# A nanobody against the small subunit of anthranilate 1,2-dioxygenase

The target is the small subunit of anthranilate 1,2-dioxygenase from Vibrio.

Target sequence: MSVESIRQFLYKKSLLCDQKKWDEYIELFDENSEFHIPQWESELVHTTDPKAQMSLLYYSDRSGLEDRVFRIRTDKSAACKPLPRTMHEITNVIAEQDEHGNYKVTNNWVTHYHRFEVSDYFYGRSEYTLKPVDDDWKILRKFSVLLNDKVNHVLDFYHV

Starting nanobody: QVQLQESGGGLVQAGGSLRLSCAASGNTSSIKNLGWYRQAPGKEREFVAAIFKSGSTHYADSVKGRFTISRDNAKNTVYLQMNSLKPEDTAVYYCASVRQKYWGQGTQVTVSS

Structure prediction before any mutation:
Amino acid sequence: MSVESIRQFLYKKSLLCDQKKWDEYIELFDENSEFHIPQWESELVHTTDPKAQMSLLYYSDRSGLEDRVFRIRTDKSAACKPLPRTMHEITNVIAEQDEHGNYKVTNNWVTHYHRFEVSDYFYGRSEYTLKPVDDDWKILRKFSVLLNDKVNHVLDFYHV
Amino acid sequence: QVQLQESGGGLVQAGGSLRLSCAASGNTSSIKNLGWYRQAPGKEREFVAAIFKSGSTHYADSVKGRFTISRDNAKNTVYLQMNSLKPEDTAVYYCASVRQKYWGQGTQVTVSS
């Protein structure tokens, strides 16, 4: 069933990210996929247009994710200390097919992480546009609103 | 469905310079991040340099300061400017997508002492 298939896809995405299986994780995204985490301007208003407004993270296509993964693998600096251990929890998945045969999918998420004996978390809501490909999916768009944004905290794609 | 064609290799004396080109054709919208790799006889293929859509660049330690990667998006072409060449730079140089899905046929660079 397409809804259960979508749940399994989101669980797979989270597991691949948590296991740091970067090549398999990247392949879940279409080459032209958008990855967007908007910035909050006030307590109730976040930005929406990544071309005119600030974002916490924005990749206009998959090349940004590829660049970031490349840096993770090749940066020899001591500042690239061990990546945090992460666990993504995915809940409240709702999916509707659009007029193009793609699926608009929303969910809640919590990402727990641990590094240097400190545990913390991020949480929020995500919107996806998923394209069916054979018996599987590709991400055309990931839009994730971070609800507990933190001043001076470094955010990366694997926190969301 | 994407073809990568290298050119600009050849024989050069140590201390000299060469400029390699990698022209992309076919479905060029899928080739946003490109790099150079090289393989010397009897050795494994190794990373040399990469350039990403954003313009960010990365280099192997062995070539930093001597090699410069650049791109011309209008021509779908990536360049590797190689200066201060050393005999240990002798190799077949390959253009490839950063995810290594597409590879060129390679161009020979030979640096004589």

The site is mostly helical and rich in acidic residues. One target helix presents D23, I26 and E27, followed by a loop bearing E31 and N32. Another loop, with S60 and D61, leads into a helical stretch carrying R62, S63, E66, D67, F70, R71 and T74.

All structures here are computed, and each change's effect is inferred from the prediction rather than measured. Numbering runs sequentially along each chain, without an antibody scheme. Each step substitutes nanobody residues in the working design, the best one so far.

## CDR3 and CDR1 at the acidic patches

We begin with R99M in CDR3. The arginine forms salt bridges with target D23 and E27 and lies against I26, E27 and E66, but it also sits near the target's positive R62. Predicted binding is improved, and R99M is kept. Methionine rests against target D23, I26 and E66. Elsewhere, binder S30 gains a hydrogen bond to target E31, while binder S56 loses one to D67. Keeping a long side chain without the repulsion from R62 probably outweighs the lost salt bridges.

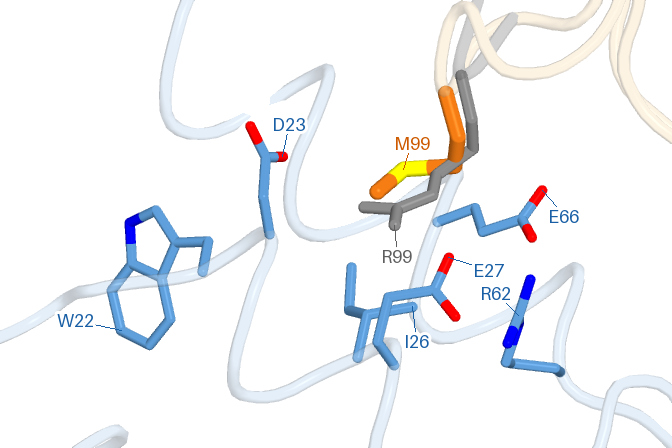
R99M among target W22, D23, I26, E27, R62 and E66, with the old side chain gray, the new one orange and target residues blue. Each close-up shows one of several predicted models, with close polar atoms joined by dashes; the text follows the consensus of the predictions, so the two can differ.

Next come S30A and K32R in CDR1. The serine touches and hydrogen-bonds to target E31, while the lysine pairs with D61 and contacts S63. The pair is strongly favored by the calculation and enters the working design. Alanine only grazes E31, but arginine keeps the lysine's partners and adds hydrogen bonds to target N32 and the E31 backbone. Its guanidinium group, able to engage both loops at once, is the likelier source of the gain, though neither substitution is tested alone.

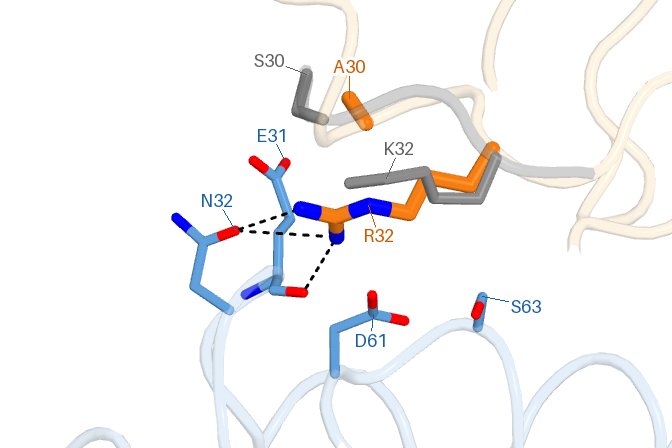
K32R and S30A beside target E31, N32, D61 and S63.

## The helical face and the rim

F52Y in CDR2 is paired with M99T. The phenylalanine lies against target D67 and F70, the methionine against D23, I26 and E66. This variant underperforms badly in silico and is dropped. The model cannot place it reliably, so there are no new contacts to read. The added hydroxyl may not fit, or threonine may be too short to replace methionine's packing.

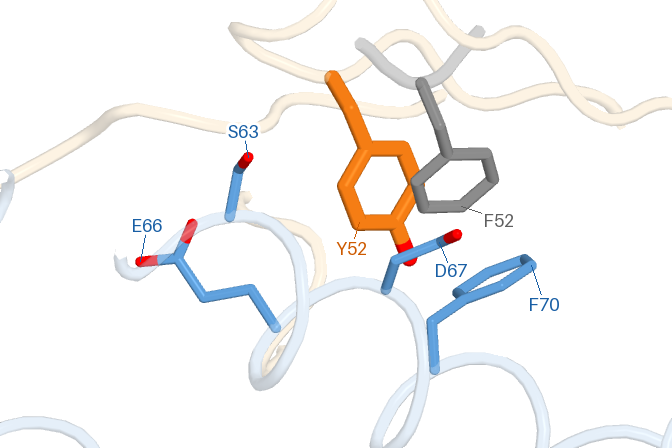
F52Y with target S63, E66, D67 and F70.

T28I changes a CDR1 residue that has no consistent contact with the target. Predicted binding is essentially unchanged, and threonine stays. Isoleucine finds no partner either, which suggests this position lies outside the interface.

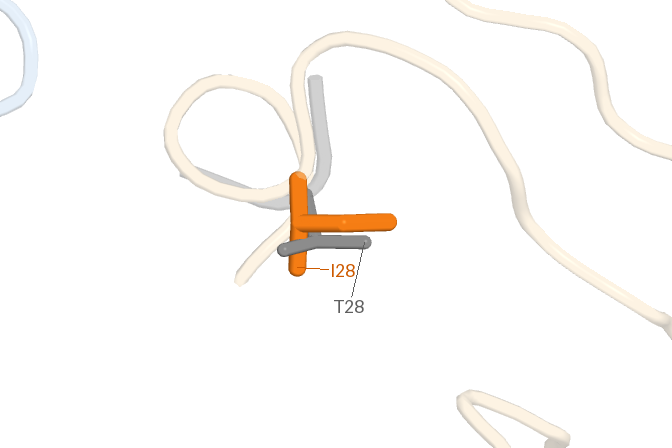
T28I, with no target residue near enough to draw.

Y102D replaces a CDR3 tyrosine that just brushes target E31. By the model, the variant is less likely to bind, so tyrosine remains. Aspartate makes no lasting contact, and binder V98 loses its packing against target F70, although M99 picks up target E27. An extra negative charge near this acidic surface may be unwelcome, or the tyrosine may help position CDR3.

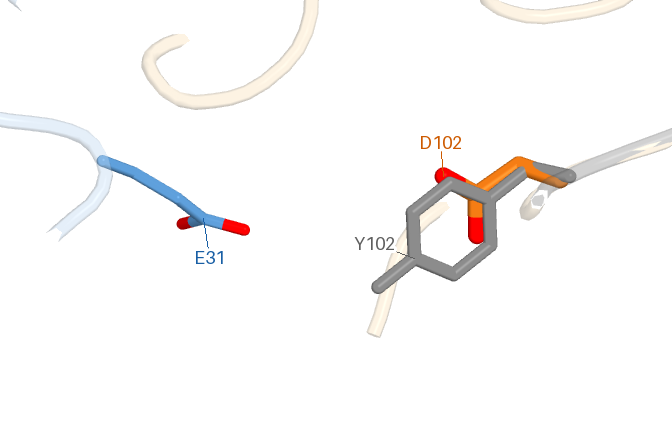
Y102D near target E31.

H58F alters a CDR2 histidine resting on target F70 and T74. The calculation has no real preference, and histidine is retained. Phenylalanine touches the same two residues, so the histidine's polar atoms appear to add little here.

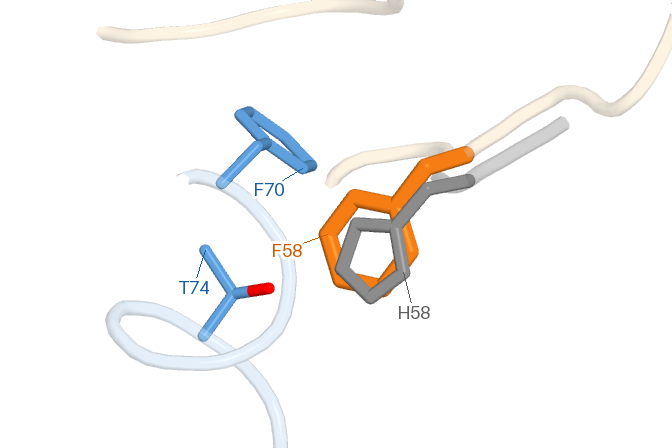
H58F against target F70 and T74.

## CDR1 at the target loops, CDR2 alongside

R32G comes with S54L. The arginine links target E31, N32, D61 and S63, whereas the serine only skims D67. Predicted binding is sharply reduced, and neither is kept. Glycine and leucine both fail to hold any target residue. Losing the arginine's network is the most plausible cause, though leucine may contribute.

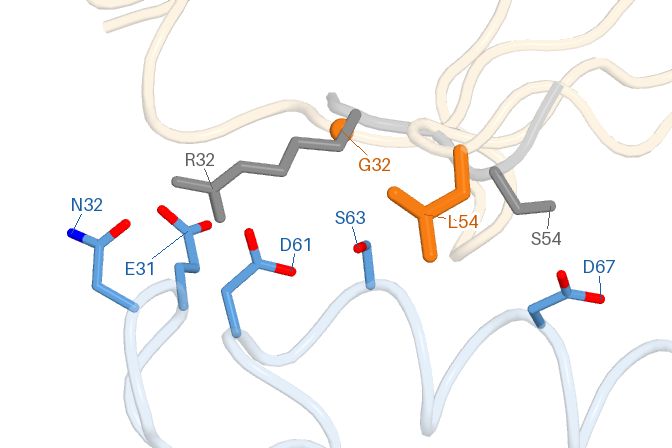
R32G and S54L with target E31, N32, D61, S63 and D67.

Another step combines A30F and H58Q, where alanine lightly touches target E31 and histidine lies on F70 and T74. The combination is heavily disfavored by the calculation and set aside. Phenylalanine presses against E31, glutamine keeps only F70, and binder S29 loses a hydrogen bond to target N32. A bulky ring might displace CDR1, but that effect cannot be separated from the thinner packing at position 58.

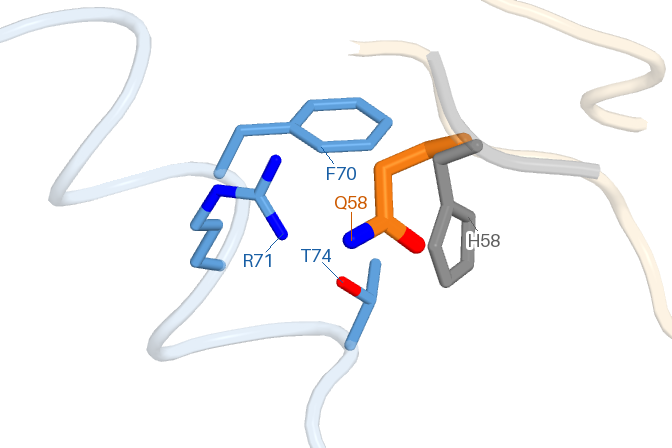
H58Q beside target F70, R71 and T74.

S29W, A30L, R32D and S56D are made together. Beforehand, binder S29 hydrogen-bonds to target N32, R32 spans both target loops, and A30 and S56 graze target E31 and D67, respectively. The model rates this variant far less likely to bind, and it is discarded. No dependable binding geometry emerges. Placing aspartates near target D61 and D67 probably creates repulsion, and the larger CDR1 side chains may add crowding.

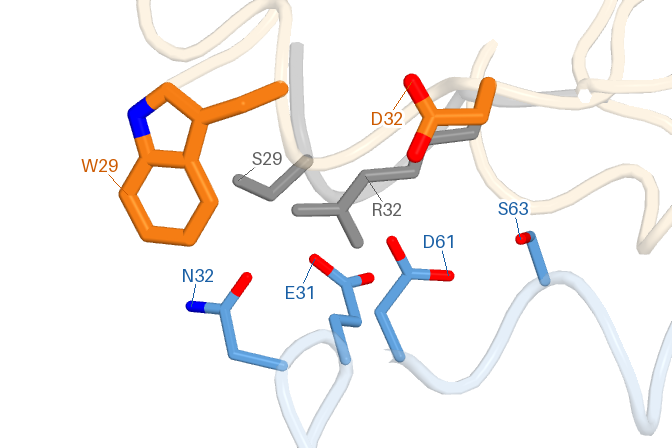
R32D and S29W with target E31, N32, D61 and S63.

## Around target F70

T28I returns alongside H58Y, V98I and Q100K. Binder H58 contacts target F70 and T74, V98 also meets F70, and T28 and Q100 have no regular partners. In silico the result is about level with the working design, which stands. Tyrosine keeps F70 and hydrogen-bonds to target D67, I98 only brushes E66 and F70, and I28 and K100 remain unengaged. Binder S54 and M99 gain contacts with target D67 and E27, while S29 loses its bond to N32 and K53 its packing on target D61. The gains and losses may simply cancel.

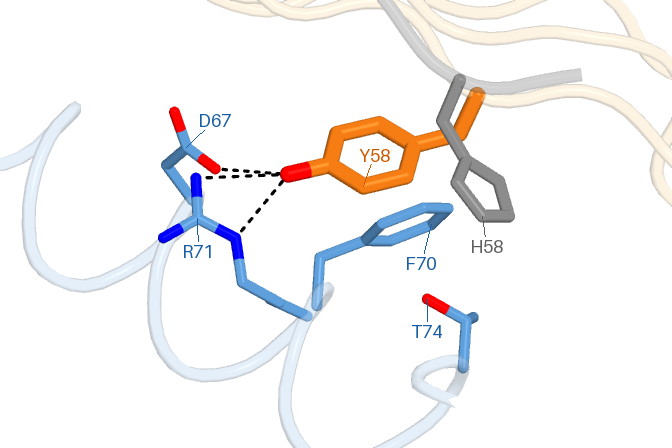
H58Y with target D67, F70, R71 and T74.

Then come S29A, I31V, A50V and H58M. The serine hydrogen-bonds to target N32, the isoleucine has no stable target contact, the alanine scarcely reaches F70, and the histidine sits on F70 and T74. This set outperforms the working design in silico, and all four are carried forward. Binder V50 now packs against target F70, and M58 against F70 and R71. A29 only skims target E31 and N32, and V31 stays out of contact. Fuller hydrophobic cover of F70 is a reasonable explanation, although no single substitution can claim the credit.

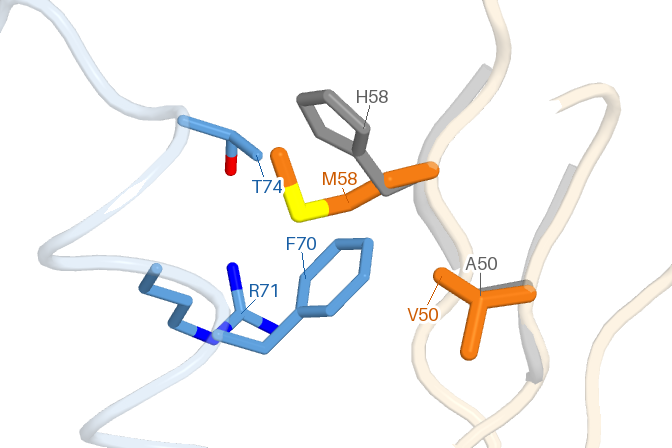
H58M and A50V around target F70, R71 and T74.

F52Y is now tried with S56Y. The phenylalanine contacts target D67 and F70, and in this working design the serine hydrogen-bonds to target R71. Predicted binding falls steeply, so both are rejected. The model settles on no trustworthy arrangement, perhaps because the two tyrosines overfill the space along the helix.

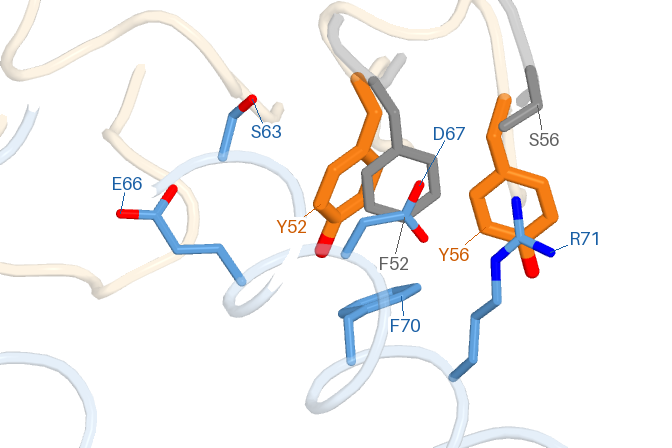
F52Y and S56Y with target S63, E66, D67, F70 and R71.

A29D and M58T replace an alanine in glancing contact with target E31 and N32 and a methionine lying on F70 and R71. Predicted binding hardly moves, and the pair is not adopted. Aspartate hydrogen-bonds to N32, threonine retains F70, and the binder's own D61 gains a salt bridge with target K76. These polar contacts may offset the lost R71 packing, or methionine may matter little in the first place.

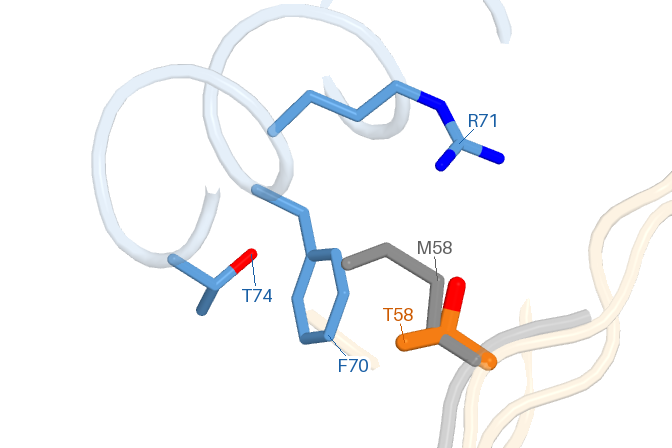
M58T beside target F70, R71 and T74.

F52Y, K53L, V98K and K101A span CDR2 and CDR3. Binder F52 contacts target D67 and F70, and V98 contacts E66 and F70. Binder K53 hydrogen-bonds to target S60, touches S63 and pairs with D61, while K101 pairs with target E27. The calculation strongly disfavors the set, and the working design is retained. There is no reliable complex to inspect, but removing salt bridges and putting a charge beside F70 could both hurt. Every variant containing F52Y fares poorly, which casts suspicion on it without isolating it.

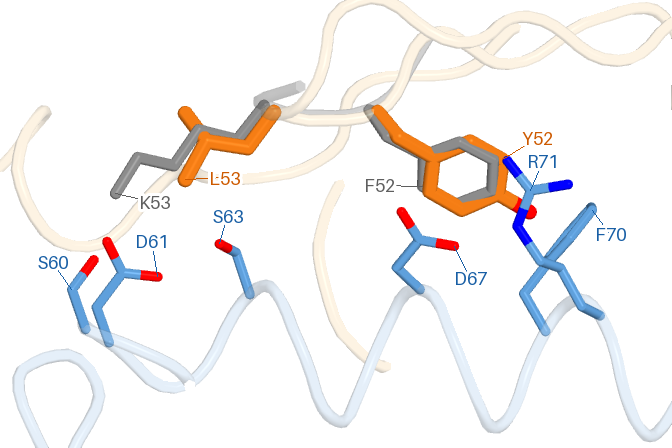
F52Y and K53L, laid onto the earlier design's pose, with target S60, D61, S63, D67, F70 and R71.

F52T and V98A shorten two side chains that meet target F70, the first also touching D67 and the second E66. By the model, binding becomes much less likely, and neither is taken up. The nanobody's placement is too uncertain to show new contacts, but loss of nonpolar surface around F70 would fit the result.

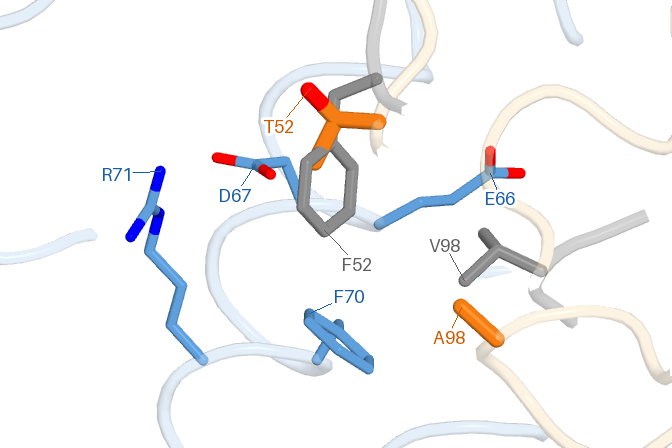
F52T and V98A with target E66, D67, F70 and R71.

## The interface as a whole

The best design carries S29A, S30A, I31V, K32R, A50V, H58M and R99M. Its predicted binding is greatly improved over the start, and its interface is modelled with confidence.

Final sequence: QVQLQESGGGLVQAGGSLRLSCAASGNTAAVRNLGWYRQAPGKEREFVAVIFKSGSTMYADSVKGRFTISRDNAKNTVYLQMNSLKPEDTAVYYCASVMQKYWGQGTQVTVSS

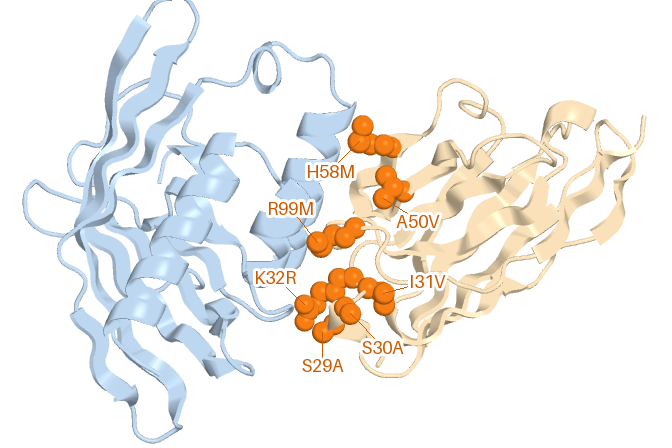
The whole final complex, with the target pale blue, the binder pale orange and side chains that differ from the start as orange spheres.

The predictions favor a nonpolar cradle for target F70, built from binder F47, V50, F52, M58 and V98. Position 52 is best left as phenylalanine, though its replacements all come with other changes. Position 58 is more forgiving: phenylalanine matches histidine, and tyrosine and threonine appear in neutral combinations.

Around that core, the predictions favor well-placed positive and polar side chains. Binder R32 ties the target's E31 and N32 loop to its D61, K53 also pairs with target D61, and K101 meets target E27. Binder N33 hydrogen-bonds to target S63 and E66, and S56 to target R71. Positive charge does not suit every position, however: at binder 99, near target R62, methionine is preferred to arginine.

The combinations to avoid, by the model, are those that strip the basic residues from binder positions 32, 53 and 101, put bulk at 30, or shrink or charge the cradle at 52 and 98. Aspartate at 102 is disfavored even on its own.